Edits to a minibinder against a DNA binding protein

The target was a DNA binding protein with the sequence: MEPEEKDRRLWAKIDVDYFDNAKIDTLSDSAQLLHLGLILKAKKQQKGGVMSARTCKARGDAALKELVDGGLIHKIDARTYQLHDYGKHQSDAVELSEKRAKVGRRGAHVTNHEKRRIYVEACEHCQQAAVDGEEWLKHAELGA

The starting binder was: MSELFDRTIIIALVDPEGGVRYAEIPVRFDERFLRLLKRVIREAKRRGFRFYISARPLEEDEQ

A model of the two together, with the target as the first chain:
């Protein structure tokens, strides 16, 4: 059973009070977007919220400075930053990720397998495409 | 410019009974998205829903 372990979407939990937090509410829109984007990126990277300085500057130095001044991110050294309290906000997302992975993985299959003509045996959408006789499989290569 | 993500943002709302609702939002990660997100979270708070967000990663650039 199992299928889309590699394609399982990683969910970041956002507290319903997120925008009511004074540290967040005082941020510019650009800084709020940066912080949310870094949370999502950190979830995908699974490195505990440690992020490169390049990534943290994705929306410019001013937005990053707002996050640092607000205590939402901490500089570790010249090349890396740590998202504040990242682990405390992301517990309990695993169950949703597992259910979502089965239902909502089709878009990833289209992009990563069908359009690239790569058949992945563990992917349930590839398996269903084979059952359905989809044309792209005539030219597909076996993927990992 | 949303260099962190360039495709679809997916929102999941989980009600108190465990029912899950999804919305796919093919929008840029910009101020219009932020305003929509704030409205959705406000409604989720009023109804006691839990709120989750995800983005499709670039296949070639999974960092």

All structures and rankings here came from computed predictions of the interface, and none from measurement.

1. I41R and A44I were made together in the binder's first helix. I41 had packed on the target's V16 and F19, while A44 only grazed V16. The design ranked worse than the starting template. R41 kept F19 and formed a salt bridge with the target's D20 but lost V16, and I44 added no real packing. Binder Y22 also gained a hydrogen bond to target R100. The polar gains probably did not repay the loss of nonpolar cover, though either edit could have been responsible.

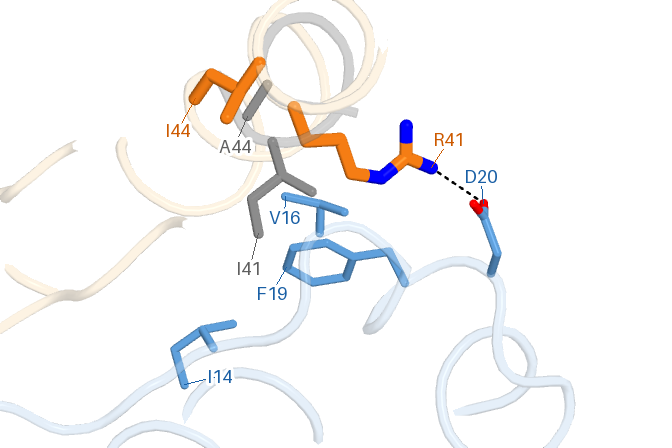
I41R and A44I near target V16, F19 and D20, with old side chains gray, new ones orange and target residues blue. Each close-up shows one of several predicted models, with close polar atoms joined by dashes; the text follows the consensus of the predictions, so the two can differ.

2. Next came L34W, in the same helix, and R56S, in the third strand. L34 had lain against the target's F19, D29, Q32 and L33, and R56 near the like charge of target R9. This pair also ranked worse. W34 kept those partners, reached target L36 and hydrogen-bonded to Q32, while S56 made no steady contact and binder E31 left target D29. The bulky ring may have disturbed the seating of the helix, but the contacts gave no clear explanation.

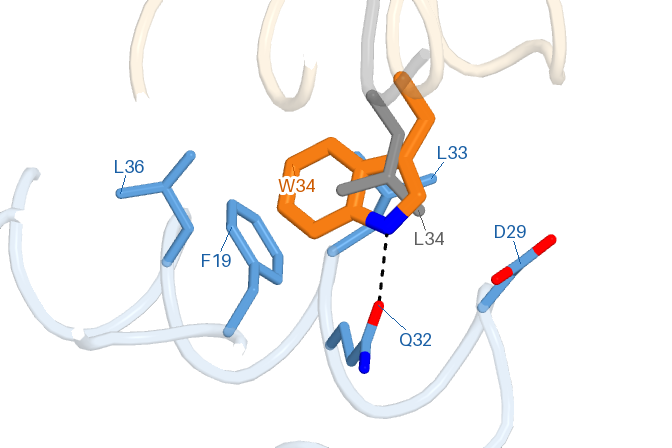
L34W among target F19, D29, Q32, L33 and L36, with the old binder laid onto the new pose.

3. I41E and A44R returned to the isoleucine on the target's V16 and F19 and the alanine at the edge of V16. The result ranked below the template. E41 still touched both residues and hydrogen-bonded to the backbone of target Y18, whereas R44 found no steady partner. Together with design 1, this suggested that either charge was costly on this nonpolar patch, although position 44 changed both times.

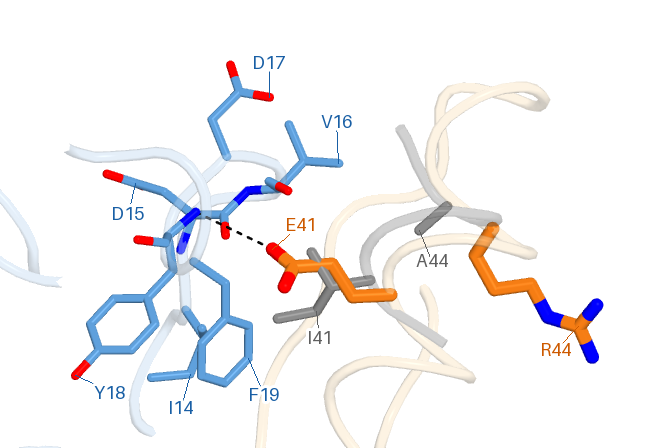
I41E and A44R beside the target segment from I14 to F19.

4. K45R replaced a helix lysine that packed on the target's V16 and formed salt bridges with D17 and D20. The ranking stayed about the same, and the template was kept. Arginine reproduced the packing and the bridges, so this acidic spot seemed content with either long, positive side chain.

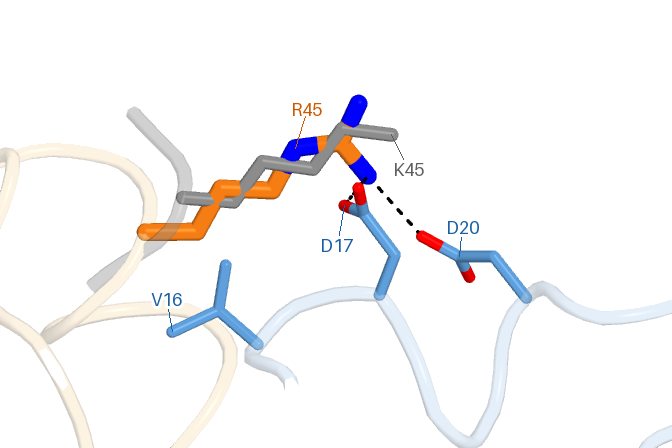
K45R with target V16, D17 and D20.

5. In the binder's second strand, V20M lengthened a side chain that rested on target L96. It made no real difference to the ranking and was not carried forward. Methionine rested on the same leucine, its extra length apparently finding nothing more to cover.

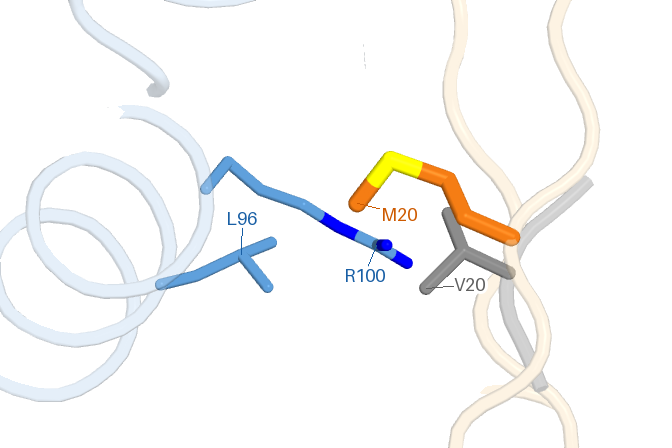
V20M near target L96 and R100.

6. L37D was paired with F49V. L37, in the first helix, had packed on target F19, and F49, in the following loop, had only brushed target V16. The design ranked far worse. No reliable bound arrangement was predicted, so there were no new contacts to read. A carboxylate forced against an aromatic ring was a plausible cause, but removing the large F49 side chain might also have loosened the binder's own fold.

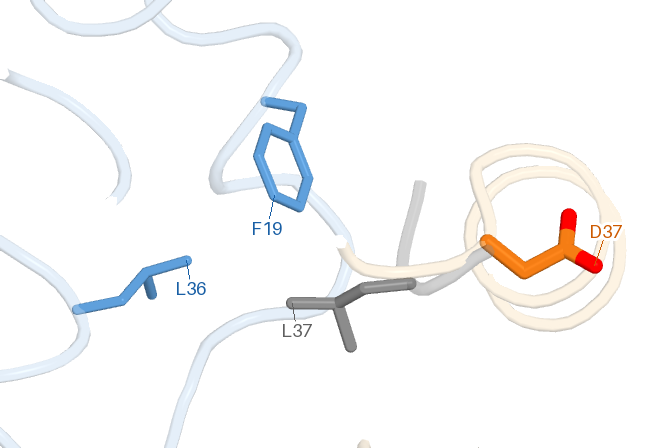
L37D beside target F19 and L36.

7. F5Y added a hydroxyl to an N-terminal loop residue that touched target L40. The design ranked level with the template, which stayed in place. Y5 lay on target R59 instead, and binder Y52 lost its contacts with target A93 and L96. That the ring could change partners so cheaply suggested that it contributed little.

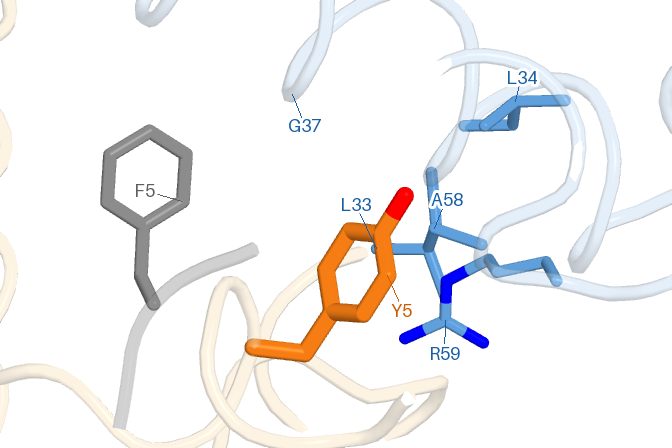
F5Y near target L33, G37, A58 and R59, with the old binder laid onto the new pose.

8. I10S shortened a first-strand residue that packed on the target's R9 and W11. This design ranked better and became the template. S10 still touched W11 but no longer R9, and binder Y52 lost target A93. As a lone edit, the serine earned the credit, yet the contacts showed only losses. Perhaps the smaller side chain eased crowding beside R9.

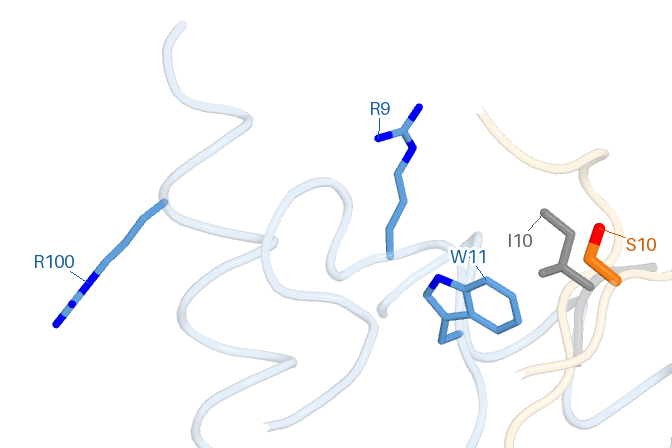
I10S with target R9, W11 and R100.

9. F5A and E31K were tried on the new template. Here loop residue F5 had no steady target contact, while E31, early in the first helix, packed on the target's D29 and L33 and formed a salt bridge with R59. The ranking hardly moved, and neither edit was kept. The binder shifted, A5 remained uninvolved, and K31 retained only D29. A new backbone hydrogen bond from binder F29 to target R59 may have compensated, and the salt bridge looked dispensable.

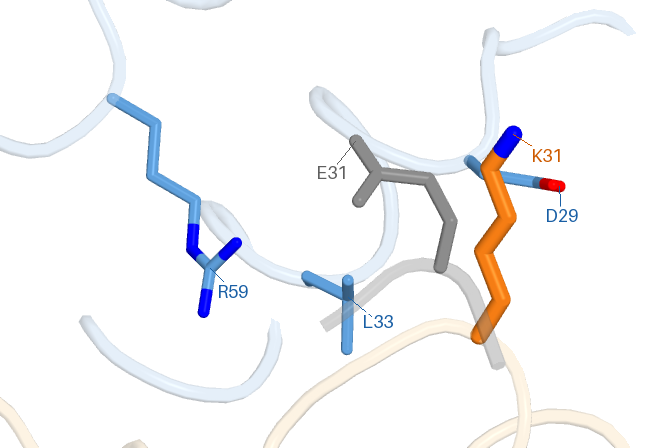
E31K with target D29, L33 and R59.

10. F29W enlarged a loop residue lying on the target's L33, L36 and G37, and I41L reshaped the side chain on target V16 and F19. The pair ranked better, and both edits entered the template. W29 kept the old packing, added L40, and made hydrogen bonds to the backbone of L33 and, through its own backbone, to R59. L41 kept its partners, and binder K45 gained packing on target D17. The indole, with a broader face and an NH that phenylalanine lacks, offered the more visible explanation, but leucine's share could not be separated.

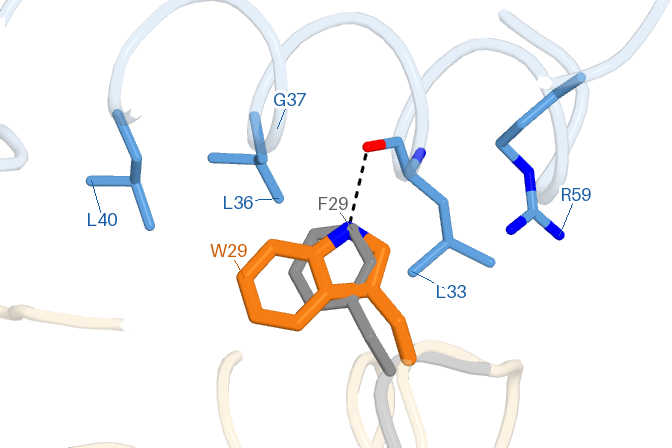
F29W against target L33, L36, G37, L40 and R59.

11. L34Q was combined with A55P in the third strand. L34 had sat among the target's F19, D29, Q32 and L33, and A55 had made only slight contact with target L40. The outcome was about even, leaving the template unchanged. Q34 packed on F19, D29 and L33 and hydrogen-bonded to Q32, while P55 packed on target L40 and K44. Binder E62 also formed a salt bridge with target R100. The partly polar site around position 34 seemed to accept a neutral amide, unless the other gains masked a loss.

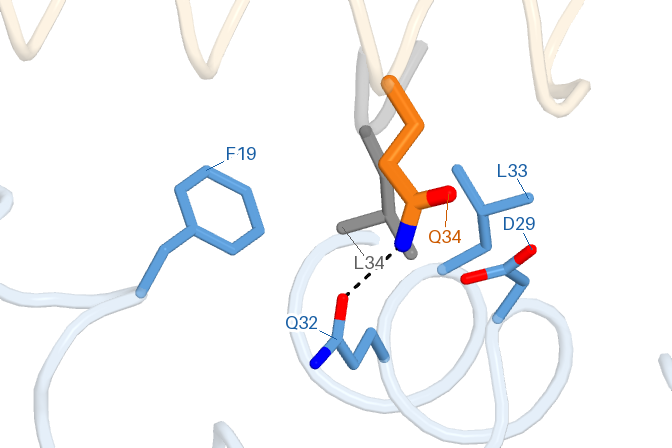
L34Q among target F19, D29, Q32 and L33, with the old binder laid onto the new pose.

12. E3H changed an N-terminal residue with no steady target contact, and Y52F removed the hydroxyl from a third-strand ring on the target's W11 and K13. Ranking better, this design took over as the template. H3 likewise had no steady partner, while F52 extended its packing to target S91 and A93. The ring may have settled more closely, but an indirect effect of removing the charge at position 3 was also possible.

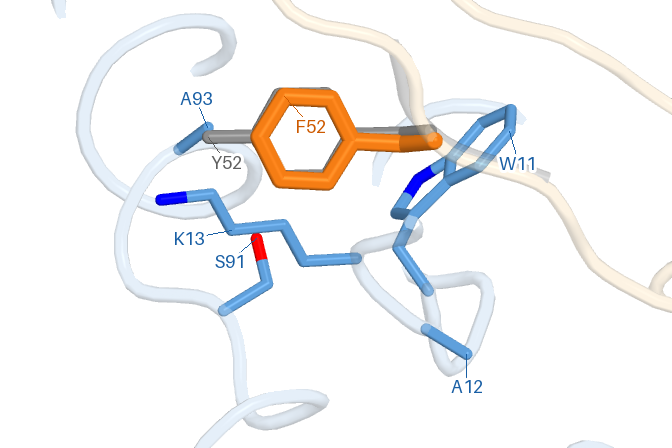
Y52F with target W11, A12, K13, S91 and A93, with the old binder laid onto the new pose.

13. I11M and S54N altered the first and third strands. I11 had only skimmed target W11, whereas S54 packed on it and hydrogen-bonded to the backbone of target L10. The design ranked better, and both edits were carried forward. M11 remained marginal, and N54 kept W11 without the hydrogen bond. The binder shifted, gaining a hydrogen bond from its A55 backbone to target K44 while W29 lost target L40. The benefit may have come from this reseating, which could not be assigned to either edit.

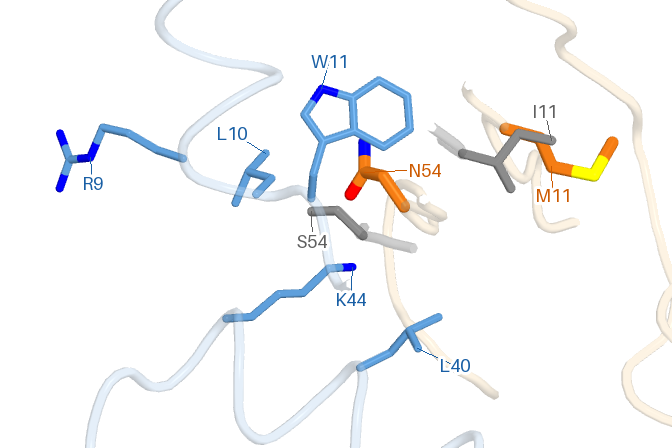
S54N and I11M near target R9, L10, W11, L40 and K44.

14. W29F was made with N54M. W29 had packed on the target's L33, L36 and G37 and hydrogen-bonded to the L33 backbone, and N54 had lain on target W11. The ranking was worse, so the template stood. F29 lost the L33 hydrogen bond, though it reached L40 and bonded through its backbone to R59, and M54 added target L10. Wider packing did not suffice. This fitted a role for the indole NH, as in design 10, but methionine could equally have been at fault.

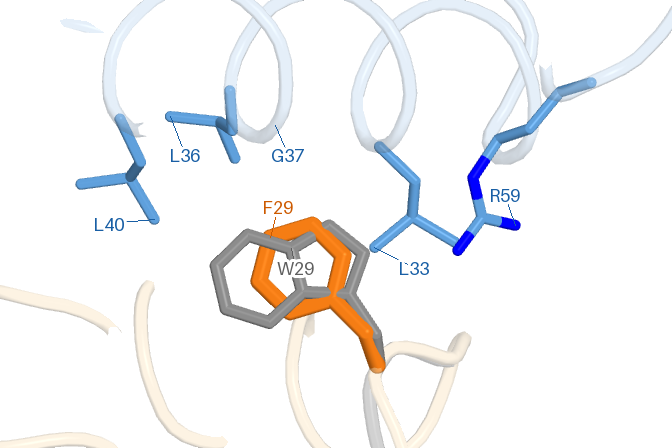
W29F against target L33, L36, G37, L40 and R59.

15. L34K and K45I both fell in the first helix. L34 had packed on the target's F19, D29, Q32 and L33, and K45 on V16 and D17, with salt bridges to D17 and D20. This design ranked far below the template. Its placement on the target was too uncertain to interpret. Isoleucine could not pair with the aspartates as lysine and arginine had, and K34 would have brought a charge close to F19 and L33. Either might have been enough.

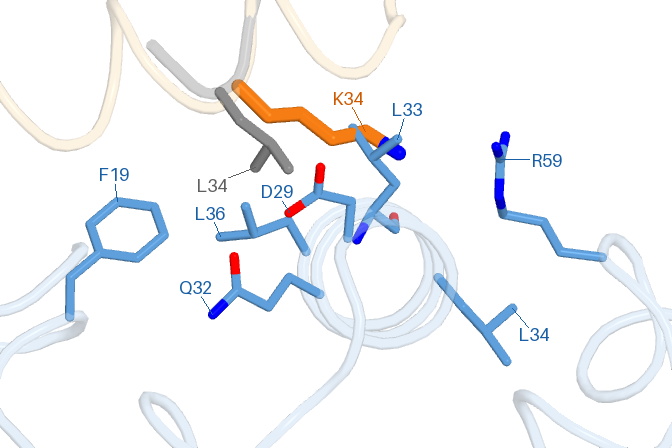
L34K near target F19, D29, Q32 and L33, with the variant laid onto the earlier design's pose.

16. F52Y restored the hydroxyl on a ring that now packed on the target's W11, K13, A93 and L96, and E59R reversed the charge of a loop residue without steady target contact. The ranking was essentially unchanged, and neither edit was adopted. Y52 kept all those partners and added target D92, the binder's R59 found no steady partner, and binder E31 regained target D29. Either ring seemed to serve, which cautioned against crediting the gain in design 12 to Y52F alone.

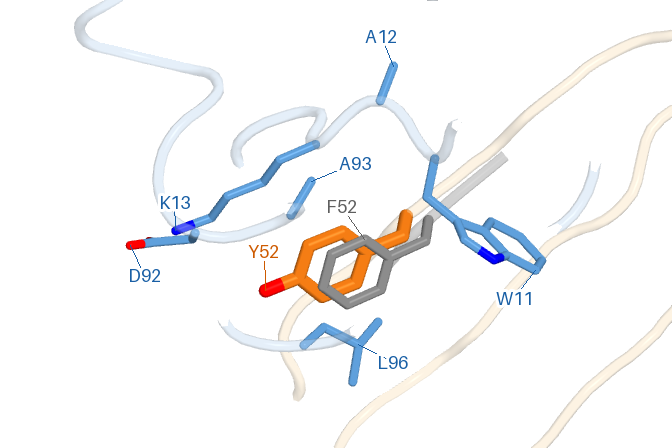
F52Y with target W11, K13, D92, A93 and L96.

The best was design 13, carrying E3H, I10S, I11M, F29W, I41L, Y52F and S54N. It ranked far better than the start and had a confidently predicted interface. Its sequence was: MSHLFDRTISMALVDPEGGVRYAEIPVRWDERFLRLLKRVLREAKRRGFRFFINARPLEEDEQ

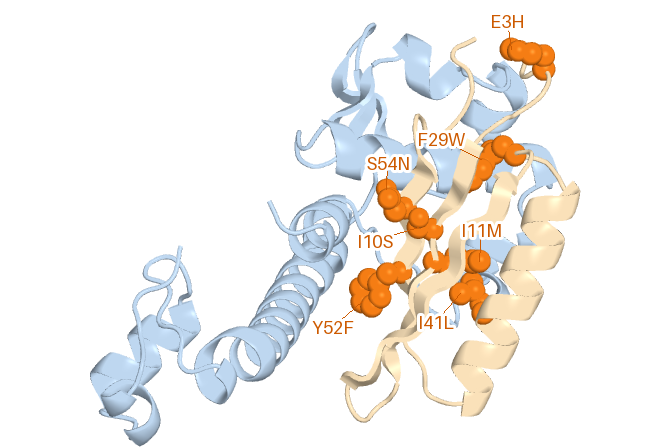
The final complex, with the target pale blue, the binder pale orange and side chains that differ from the start as orange spheres.

The predictions favored a binder that met this target with both a strand and a helix. In the strand, F51 and I53 made backbone hydrogen bonds with the target's I14 and A12, and their side chains covered target I14 and L40. These positions were never edited, so their importance was inferred from structure alone. Target W11 was surrounded by binder S10, A12, Y22, F52 and N54. Serine was preferred to isoleucine at position 10, and either phenylalanine or tyrosine suited position 52.

Along the helix, the predictions favored leucines at binder positions 34, 37 and 41 around target F19, with glutamine apparently tolerated at 34. They also favored lysine or arginine at 45 facing the target's D17 and D20, and tryptophan at loop position 29 over target L33, L36 and G37. The edits tried at binder positions 5, 20, 31 and 59 made little difference. The features to avoid, each seen only alongside another edit, were a charge at 34, 37 or 41, tryptophan at 34, and loss of the positive charge at 45.